# Recognition of the HesB protein by a nanobody

An arginine on a short helix, with exposed hydrophobic side chains and acidic loops nearby, distinguished this site on the Fe-S cluster assembly protein HesB from Nocardioides. The binder was a nanobody of 123 residues. No experimental measurements were involved: all structures and binding effects were computational predictions.

Target sequence: MFTLTHQAHEAVRQISSSGTTAEVPGLRISRRSDRPTFAVRRAAAPQEMDRVVEHDGARVYLAPIAALRFADSVLDVRTDQSGRLEFIVRDHDDD

Starting nanobody: ELQLVESGGGLVQAGGSLTVSCAASGFPIRSFLLGWSRQAPGKERELVAAINRRGYGLYADTVKGRFTISRDNAKNTLYLQMNSLKPEDTAMYYCAAEQLGVGPNPLEDKIYWGQGTQVTVSG

The two are predicted to dock like this:
């Protein structure tokens, strides 16, 4: 299943708590149309076909191909030298 | 090196069935996201189906219910079973393997493509 490290959970929880009362903010992961990469960005709400991963106030929205690609992946986050958050997605068990 | 080779394409009557295969060499497919895309002349390549390492599949709406993607990790091979074929399914079919990230930028997958196999559906 798709899971979050403690640091990623806290970062996504901040995103999820940041909107207006009419929004359901989360981190959205989707496939780019122009190249074989995934975009990670704040979204105000899930799109119709998104898989919603929600735990303790943190919401991640996975577009269909991202849900398939990252089914067993772990979301992590690190801070670069300039203090910016950089999300990382990896498999959590191997090979 | 890492290589994908499609086979099984050909000419088939509308309403017929065909299986295309994709043999991988130089790497085990076990941990890859695998897929089939197709491209008809003058059109953009489009995703047909994808299958993850757990065997869960995703299909384009135009093929859902007619096509089945499967993987055989022991044979290092990806399959696409195509039933109820239509002339609109005529295209070059390409397999792809996406290497799931272990590096510093897992959001930029490496995609390996096969050479393609032609499927032609006549009415």
């Amino acid at each position: 299943m798709f899971t979050l490290t403690h640091q990623a959970h806290e970062a996504v929880r901040q995103i999820s708590s940041s909107g207006t009362t009419a929004e359901v903010p989360g981190l959205r992961i989707s496939r780019r149309s122009d190249r074989p990469t995934f975009a990670v960005r704040r979204a105000a709400a899930p799109q119709e076909m998104d898989r919603v991963v929600e735990h303790d106030g943190a919401r991640v929205y996975l577009a269909p191909i991202a849900a398939l690609r990252f089914a067993d992946s772990v979301l992590d986050v690190r801070t670069d030298q300039s203090g910016r958050l950089e999300f990382i997605v990896r498999d959590h068990d191997d090979d | 090196e890492l290589q994908l080779v499609e086979s099984g394409g050909g000419l088939v009557q509308a309403g017929g069935s065909l299986t295309v295969s994709c043999a991988a060499s130089g790497f085990p497919i076990r941990s890859f996201l695998l897929g089939w895309s197709r491209q008809a002349p003058g059109k953009e390549r489009e995703l047909v189906a994808a299958i993850n390492r757990r065997g869960y599949g995703l299909y384009a709406d135009t093929v859902k219910g007619r096509f089945t993607i499967s993987r055989d990790n022991a044979k290092n091979t990806l399959y696409l079973q195509m039933n109820s074929l239509k002339p609109e399914d005529t295209a070059m079919y390409y397999c792809a393997a996406e290497q799931l990230g272990v590096g510093p930028n897992p959001l930029e997958d490496k995609i390996y493509w096969g050479q393609g196999t032609q499927v032609t559906v006549s009415g």

Numbering runs sequentially along each chain and follows no antibody scheme. The nanobody's three binding loops, CDR1, CDR2 and CDR3, gathered around that arginine, target Arg69, and its neighbour Leu68, with CDR3 extending onto nearby strands. Each variant carried one replacement and was compared with the baseline, meaning the best design up to that point.

1. The first replacement was leucine 107 to valine, in CDR3. The leucine lay against target Val40 and Val89, and its backbone hydrogen-bonded to that of target Phe38. When introduced into this binder, valine was predicted to impair binding, and the baseline stood. The variant could not be placed reliably on the target. Valine is shorter and branches closer to the backbone, so it may have failed to reach the hydrophobic surface that leucine covered.

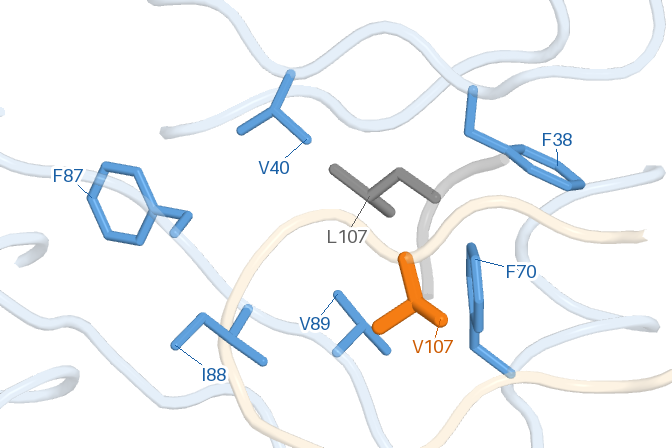
Leucine 107 to valine is overlaid on the earlier pose near target Phe38, Val40 and Val89, with the old side chain gray, the new one orange and target residues blue. Each close-up shows one of several predicted models, with close polar atoms joined by dashes; the text goes by what most predictions agree on, which may be fewer bonds.

2. In CDR2, arginine 54 to glycine removed a side chain that rested on target Asp72 and formed a salt bridge with it. Predicted binding by this variant trailed that of the baseline, so arginine stayed. No dependable model of the complex emerged. Loss of the charge pair was the likely cause, perhaps compounded by the flexibility that glycine gives a loop.

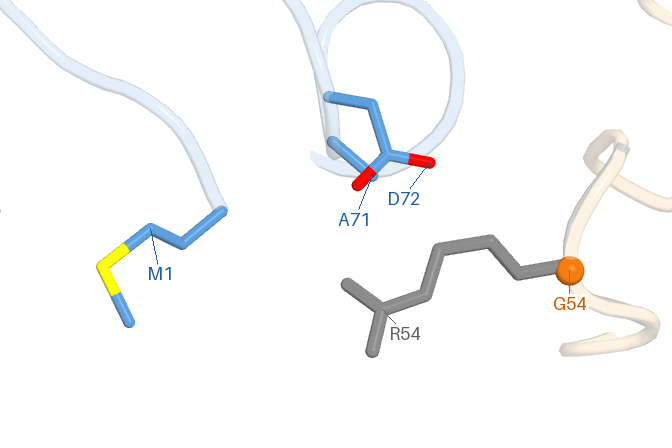
Arginine 54 to glycine is overlaid on the earlier pose beside target Met1, Ala71 and Asp72.

3. Glycine 101 to tryptophan altered a CDR3 residue that only grazed target Arg69. The computed call was worse, and glycine was retained. The variant's binding geometry was uncertain. There may have been no room for an indole ring, or the loop may have needed a conformation that glycine adopts more easily.

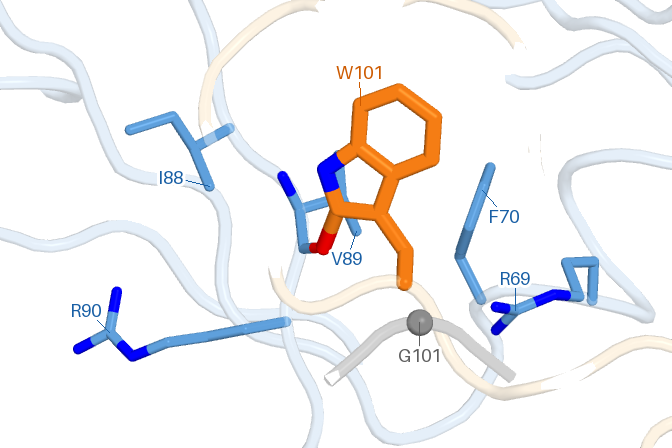
Glycine 101 to tryptophan is shown with target Arg69, Phe70, Ile88 and Val89.

4. Tyrosine 56 to tryptophan exchanged aromatic rings in CDR2, where the tyrosine had made marginal contact with target Leu68. The replacement was expected to raise affinity, and this variant became the baseline. Trp56 settled against target Ala71, while binder Asp109 gained packing against target Arg69. The broader ring probably covered a part of the helix that tyrosine had left exposed.

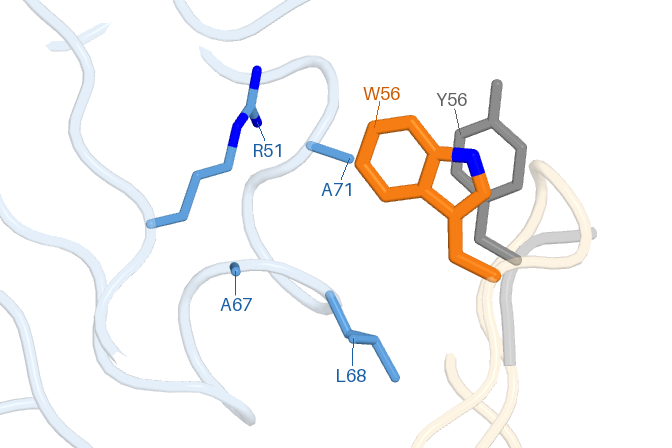
Tyrosine 56 to tryptophan is shown with target Arg51, Ala67, Leu68 and Ala71.

5. Arginine 30 to serine shortened a CDR1 side chain that brushed target Asp94. Put simply, the modelled binder stuck to the target about as before, and the replacement was not carried forward. Serine made no lasting contact. Although arginine and aspartate carry opposite charges, their glancing encounter had apparently contributed little.

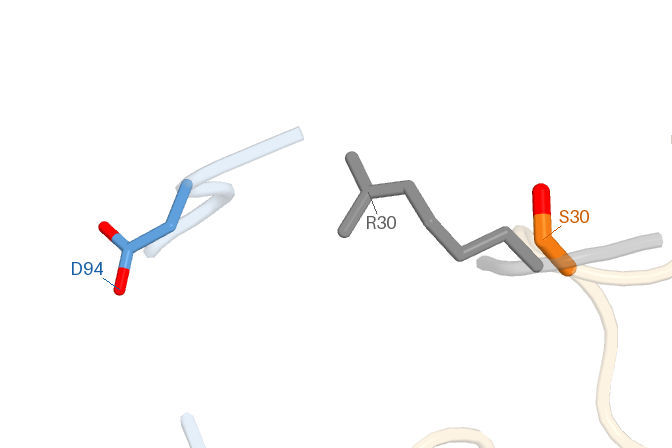
Arginine 30 to serine appears beside target Asp94.

6. Glycine 57 to threonine added a side chain in CDR2, where the glycine lay just within reach of target Leu68. Once introduced, threonine improved predicted binding and joined Trp56 in the baseline. It touched Leu68 as lightly as glycine had, so its own contacts did not explain the gain. One possibility was that it restricted the loop's motion and steadied its neighbours.

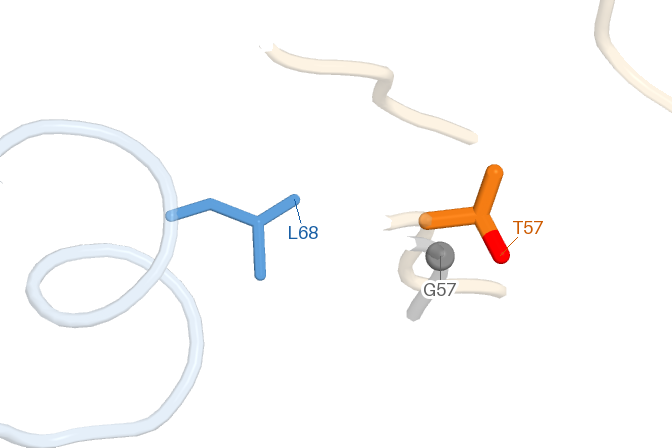
Glycine 57 to threonine appears beside target Leu68.

7. Tryptophan 56 to asparagine replaced a ring that by now lay against target Arg51, Leu68 and Ala71. Computed binding fell behind that of the baseline, and tryptophan was kept. Asparagine retained only a faint contact with Leu68. Taken with the tyrosine comparison, this suggested that the position rewarded a broad, largely nonpolar surface, which a small amide could not supply.

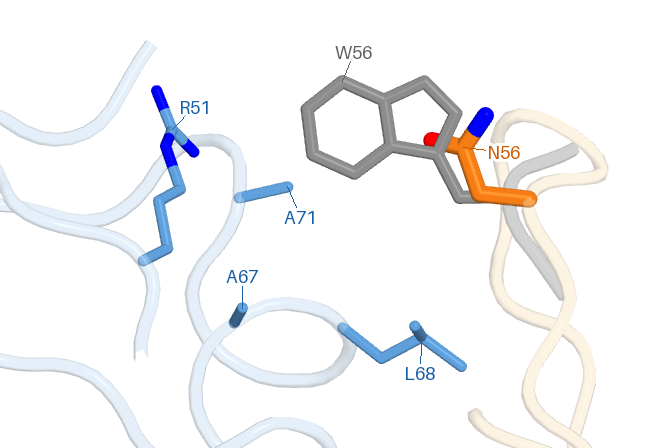
Tryptophan 56 to asparagine is shown with target Arg51, Leu68 and Ala71.

8. Proline 104 to lysine changed a CDR3 residue that had no persistent contact with the target. The predicted call was no real difference, and proline remained. Lysine found no partner either. The position seemed to lie outside the interface, where neither a rigid ring nor a positive charge mattered much.

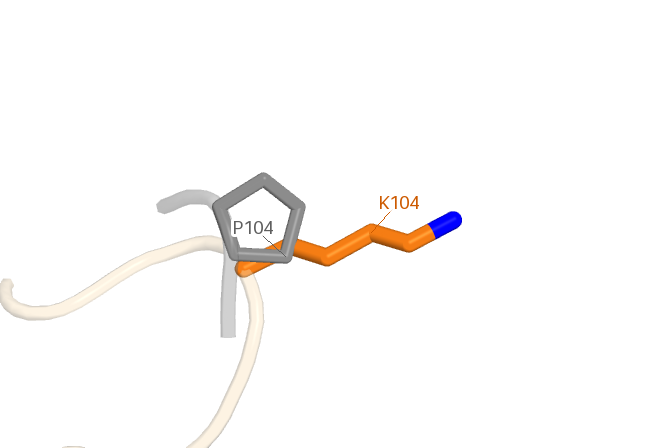
Proline 104 to lysine is shown with no target residue near enough to draw.

9. Leucine 100 to serine placed a small hydroxyl group in CDR3, where leucine had leaned on target Arg69 and Asp91. Serine was expected to increase affinity and was adopted into the baseline. It hydrogen-bonded to both residues, and binder Leu33 gained contact with target Ile65. The likely lesson was that this charged patch preferred a hydrogen-bonding partner to a hydrocarbon cover, which displaces water without replacing its bonds.

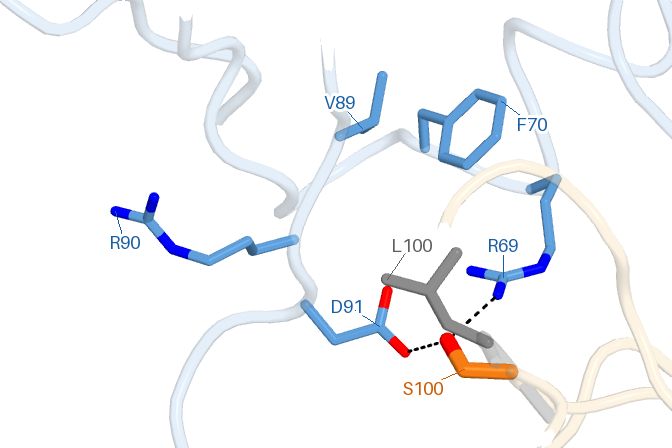
Leucine 100 to serine is shown with target Arg69, Phe70 and Asp91.

10. Isoleucine 111 to tryptophan enlarged a CDR3 residue that sat on target Pro36. In plain terms, the binder was predicted to stick far less tightly, and isoleucine stayed. The ring reached target Arg31 and Ile65 as well as Pro36, but binder Glu98 switched its salt bridge from target Arg31 to Arg69. Binder Trp56 also lost its packing against target Arg51 and Leu68. The added bulk apparently disrupted interactions worth more than those it created.

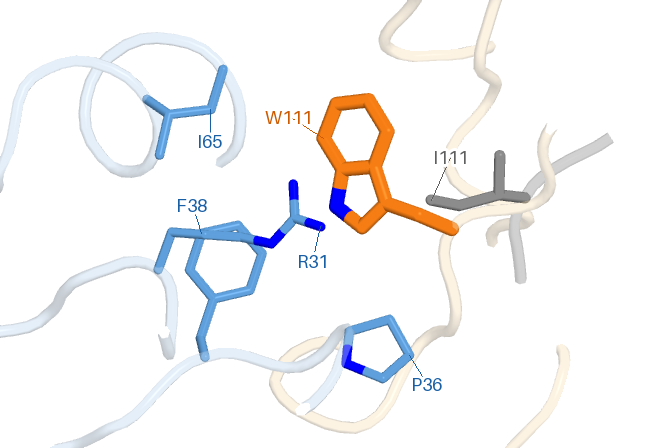
Isoleucine 111 to tryptophan appears among target Arg31, Pro36, Phe38 and Ile65.

11. Glutamate 108 to leucine removed a charge from CDR3, at a position that skimmed target Pro36 and Thr37 in this baseline. When introduced into the binder, leucine severely impaired modelled binding and was not retained. It lay against Thr37, while binder Trp56 lost its packing on target Leu68. These modest changes hardly explained so large an effect. The glutamate may have helped through longer-range electrostatics or by keeping an exposed position well solvated.

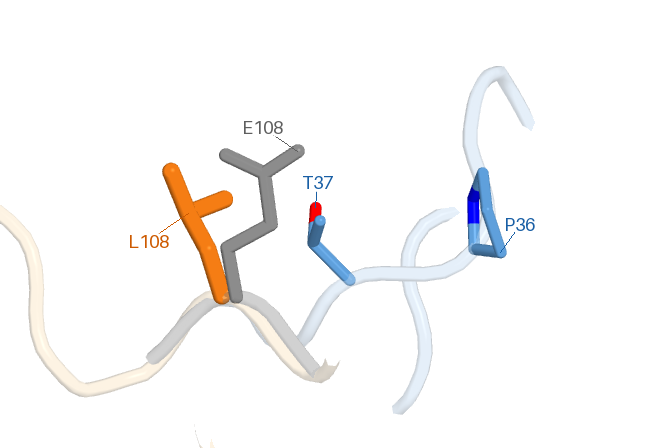
Glutamate 108 to leucine appears beside target Pro36 and Thr37.

12. Arginine 54 to glycine was tried again, now alongside binder Trp56, Thr57 and Ser100, with the arginine still paired to target Asp72. Predicted binding trailed far behind that of the baseline, which was kept. Glycine made no stable contact. Binder Glu108 gained packing on target Thr37, but binder Leu33 and Trp56 lost theirs on target Ile65 and Leu68, respectively. The salt bridge therefore seemed to help seat the nanobody along the helix.

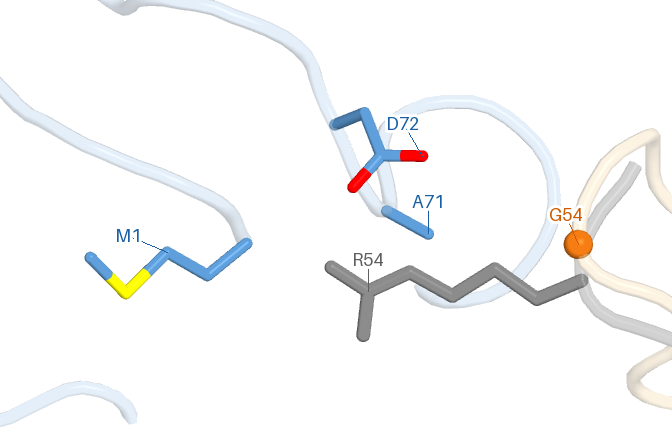
Arginine 54 to glycine is shown with target Met1, Ala71 and Asp72.

13. Glutamate 98 to aspartate shortened the CDR3 side chain that formed a salt bridge with target Arg31. The computed call was worse, so glutamate remained. The bridge survived, but the nanobody shifted. New contacts formed, including hydrogen bonds from the CDR3 backbone to target Arg69, while binder Ser100 lost its original bond to that residue. Binder Trp56 and Pro106 also slipped from target Leu68 and Ile88, respectively. Holding the bridge with a shorter side chain probably pulled the interface out of register.

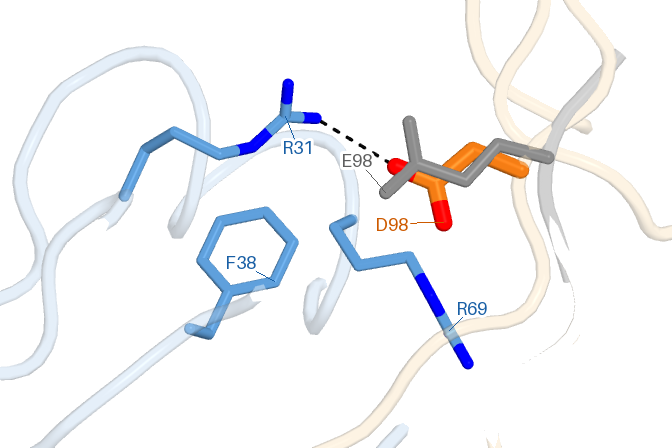
Glutamate 98 to aspartate is shown with target Arg31, Phe38 and Arg69.

14. Arginine 53 to lysine preserved a positive charge in CDR2. The arginine had formed salt bridges with target Asp91 and Asp94 at the start, but now only brushed Asp93, Asp94 and Asp95. Lysine was expected to leave affinity essentially intact, and the baseline was unchanged. It made a slight contact with target Asp72. Neither side chain appeared to be firmly engaged in this setting.

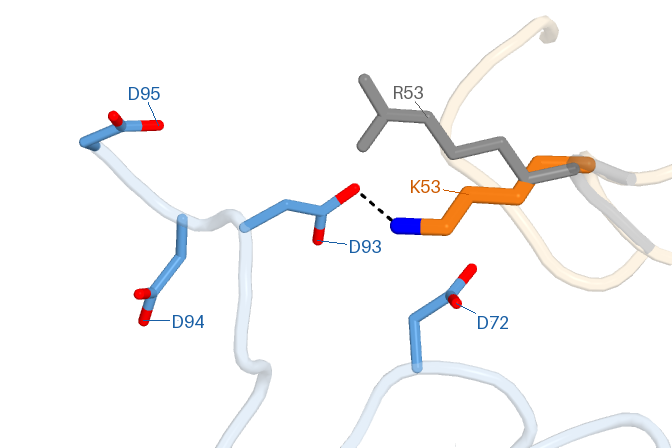
Arginine 53 to lysine appears among target Asp72, Asp93, Asp94 and Asp95.

15. Serine 31 to arginine lengthened a residue in the binder's CDR1 that had no regular target partner. Put simply, the variant was predicted to stick much as before, and serine was kept. The new arginine formed a salt bridge with target Asp95. That residue ended the chain and was probably mobile and hydrated, so the cost of restraining it may have cancelled the attraction.

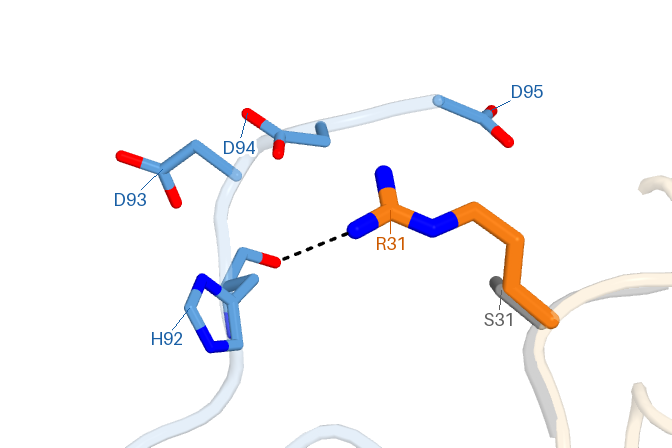
Binder serine 31 to arginine is shown with target His92, Asp93, Asp94 and Asp95.

16. Serine 100 to aspartate put a negative charge where the hydroxyl had hydrogen-bonded to target Arg69 and Asp91. In this binder, aspartate greatly impaired predicted binding, and serine stayed. The carboxylate formed a salt bridge with Arg69 but lay close to the like charge of Asp91, and binder Trp56 lost its packing on target Leu68. Repulsion probably outweighed the new attraction. Of the residues tried here, only serine was both polar and neutral, and thus suited to both partners.

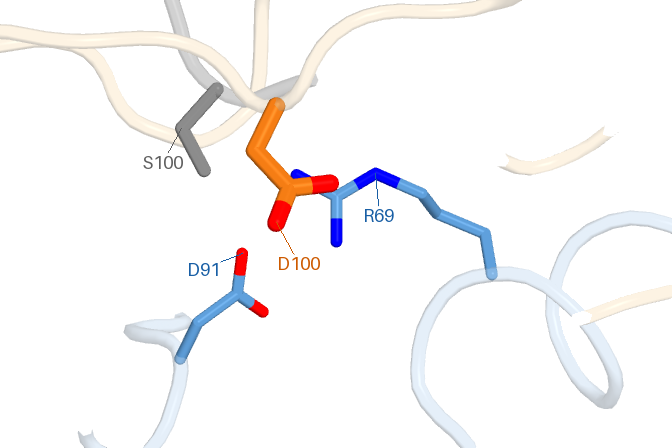
Serine 100 to aspartate appears beside target Arg69 and Asp91.

17. Asparagine 52 to methionine replaced a CDR2 amide that nestled against target Leu68 and hydrogen-bonded to its backbone. Modelled binding fell far short of the baseline's, and asparagine was retained. No trustworthy arrangement of the complex was obtained. Methionine is longer and cannot reproduce the amide's hydrogen bonding, so it may have crowded the helix while leaving a backbone group unsatisfied.

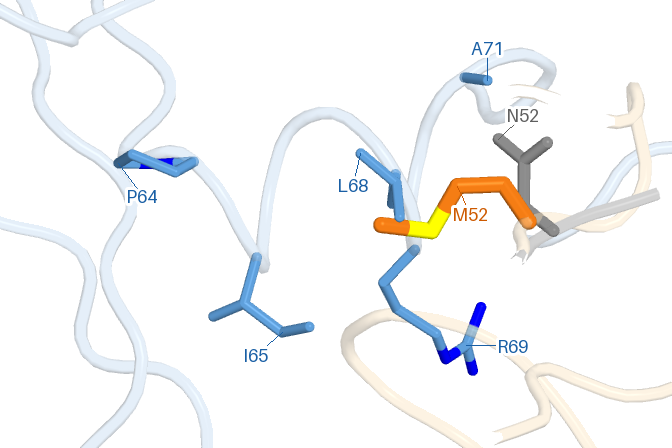
Asparagine 52 to methionine is overlaid on the earlier pose near target Ile65, Leu68 and Arg69.

The best design overall combined tyrosine 56 to tryptophan, glycine 57 to threonine and leucine 100 to serine. It was predicted to bind far better than the starting nanobody, and its interface was modelled with confidence.

Final nanobody: ELQLVESGGGLVQAGGSLTVSCAASGFPIRSFLLGWSRQAPGKERELVAAINRRGWTLYADTVKGRFTISRDNAKNTLYLQMNSLKPEDTAMYYCAAEQSGVGPNPLEDKIYWGQGTQVTVSG

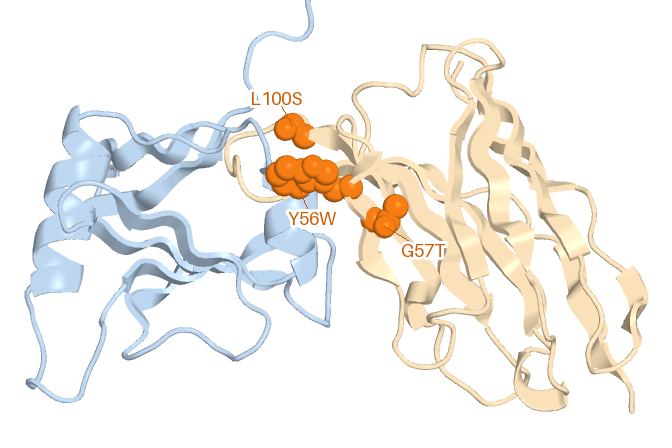
The whole final complex is shown with the target pale blue, the binder pale orange and the side chains that differ from the start as orange spheres.

Along the target's helix and the adjoining loop, the predictions favored a compact amide at binder position 52 to bond with the backbone of Leu68, an arginine at 54 to pair with Asp72, and a broad aromatic ring at 56 to cover Leu68, Ala71 and nearby Arg51. Threonine was preferred to glycine at 57, possibly for its effect on the loop. Binder Leu33 and Leu58 added hydrophobic contact with the helix and binder Asp109 paired with target Arg69, although these positions were not varied.

In CDR3, the predictions favored the full reach of glutamate at 98 for target Arg31, a neutral hydroxyl at 100 between target Arg69 and Asp91, leucine at 107 against target Phe38, Val40 and Val89, and isoleucine at 111 on target Pro36. Changes at binder positions 30, 31, 53 and 104 made little difference, even when they added a salt bridge to the target's acidic tail. The replacements to avoid, by these predictions, were those that shortened well-placed side chains, put bulky rings at 101 or 111, exchanged the polar residues at 52 or 108 for hydrophobic ones, or set a negative charge beside target Asp91.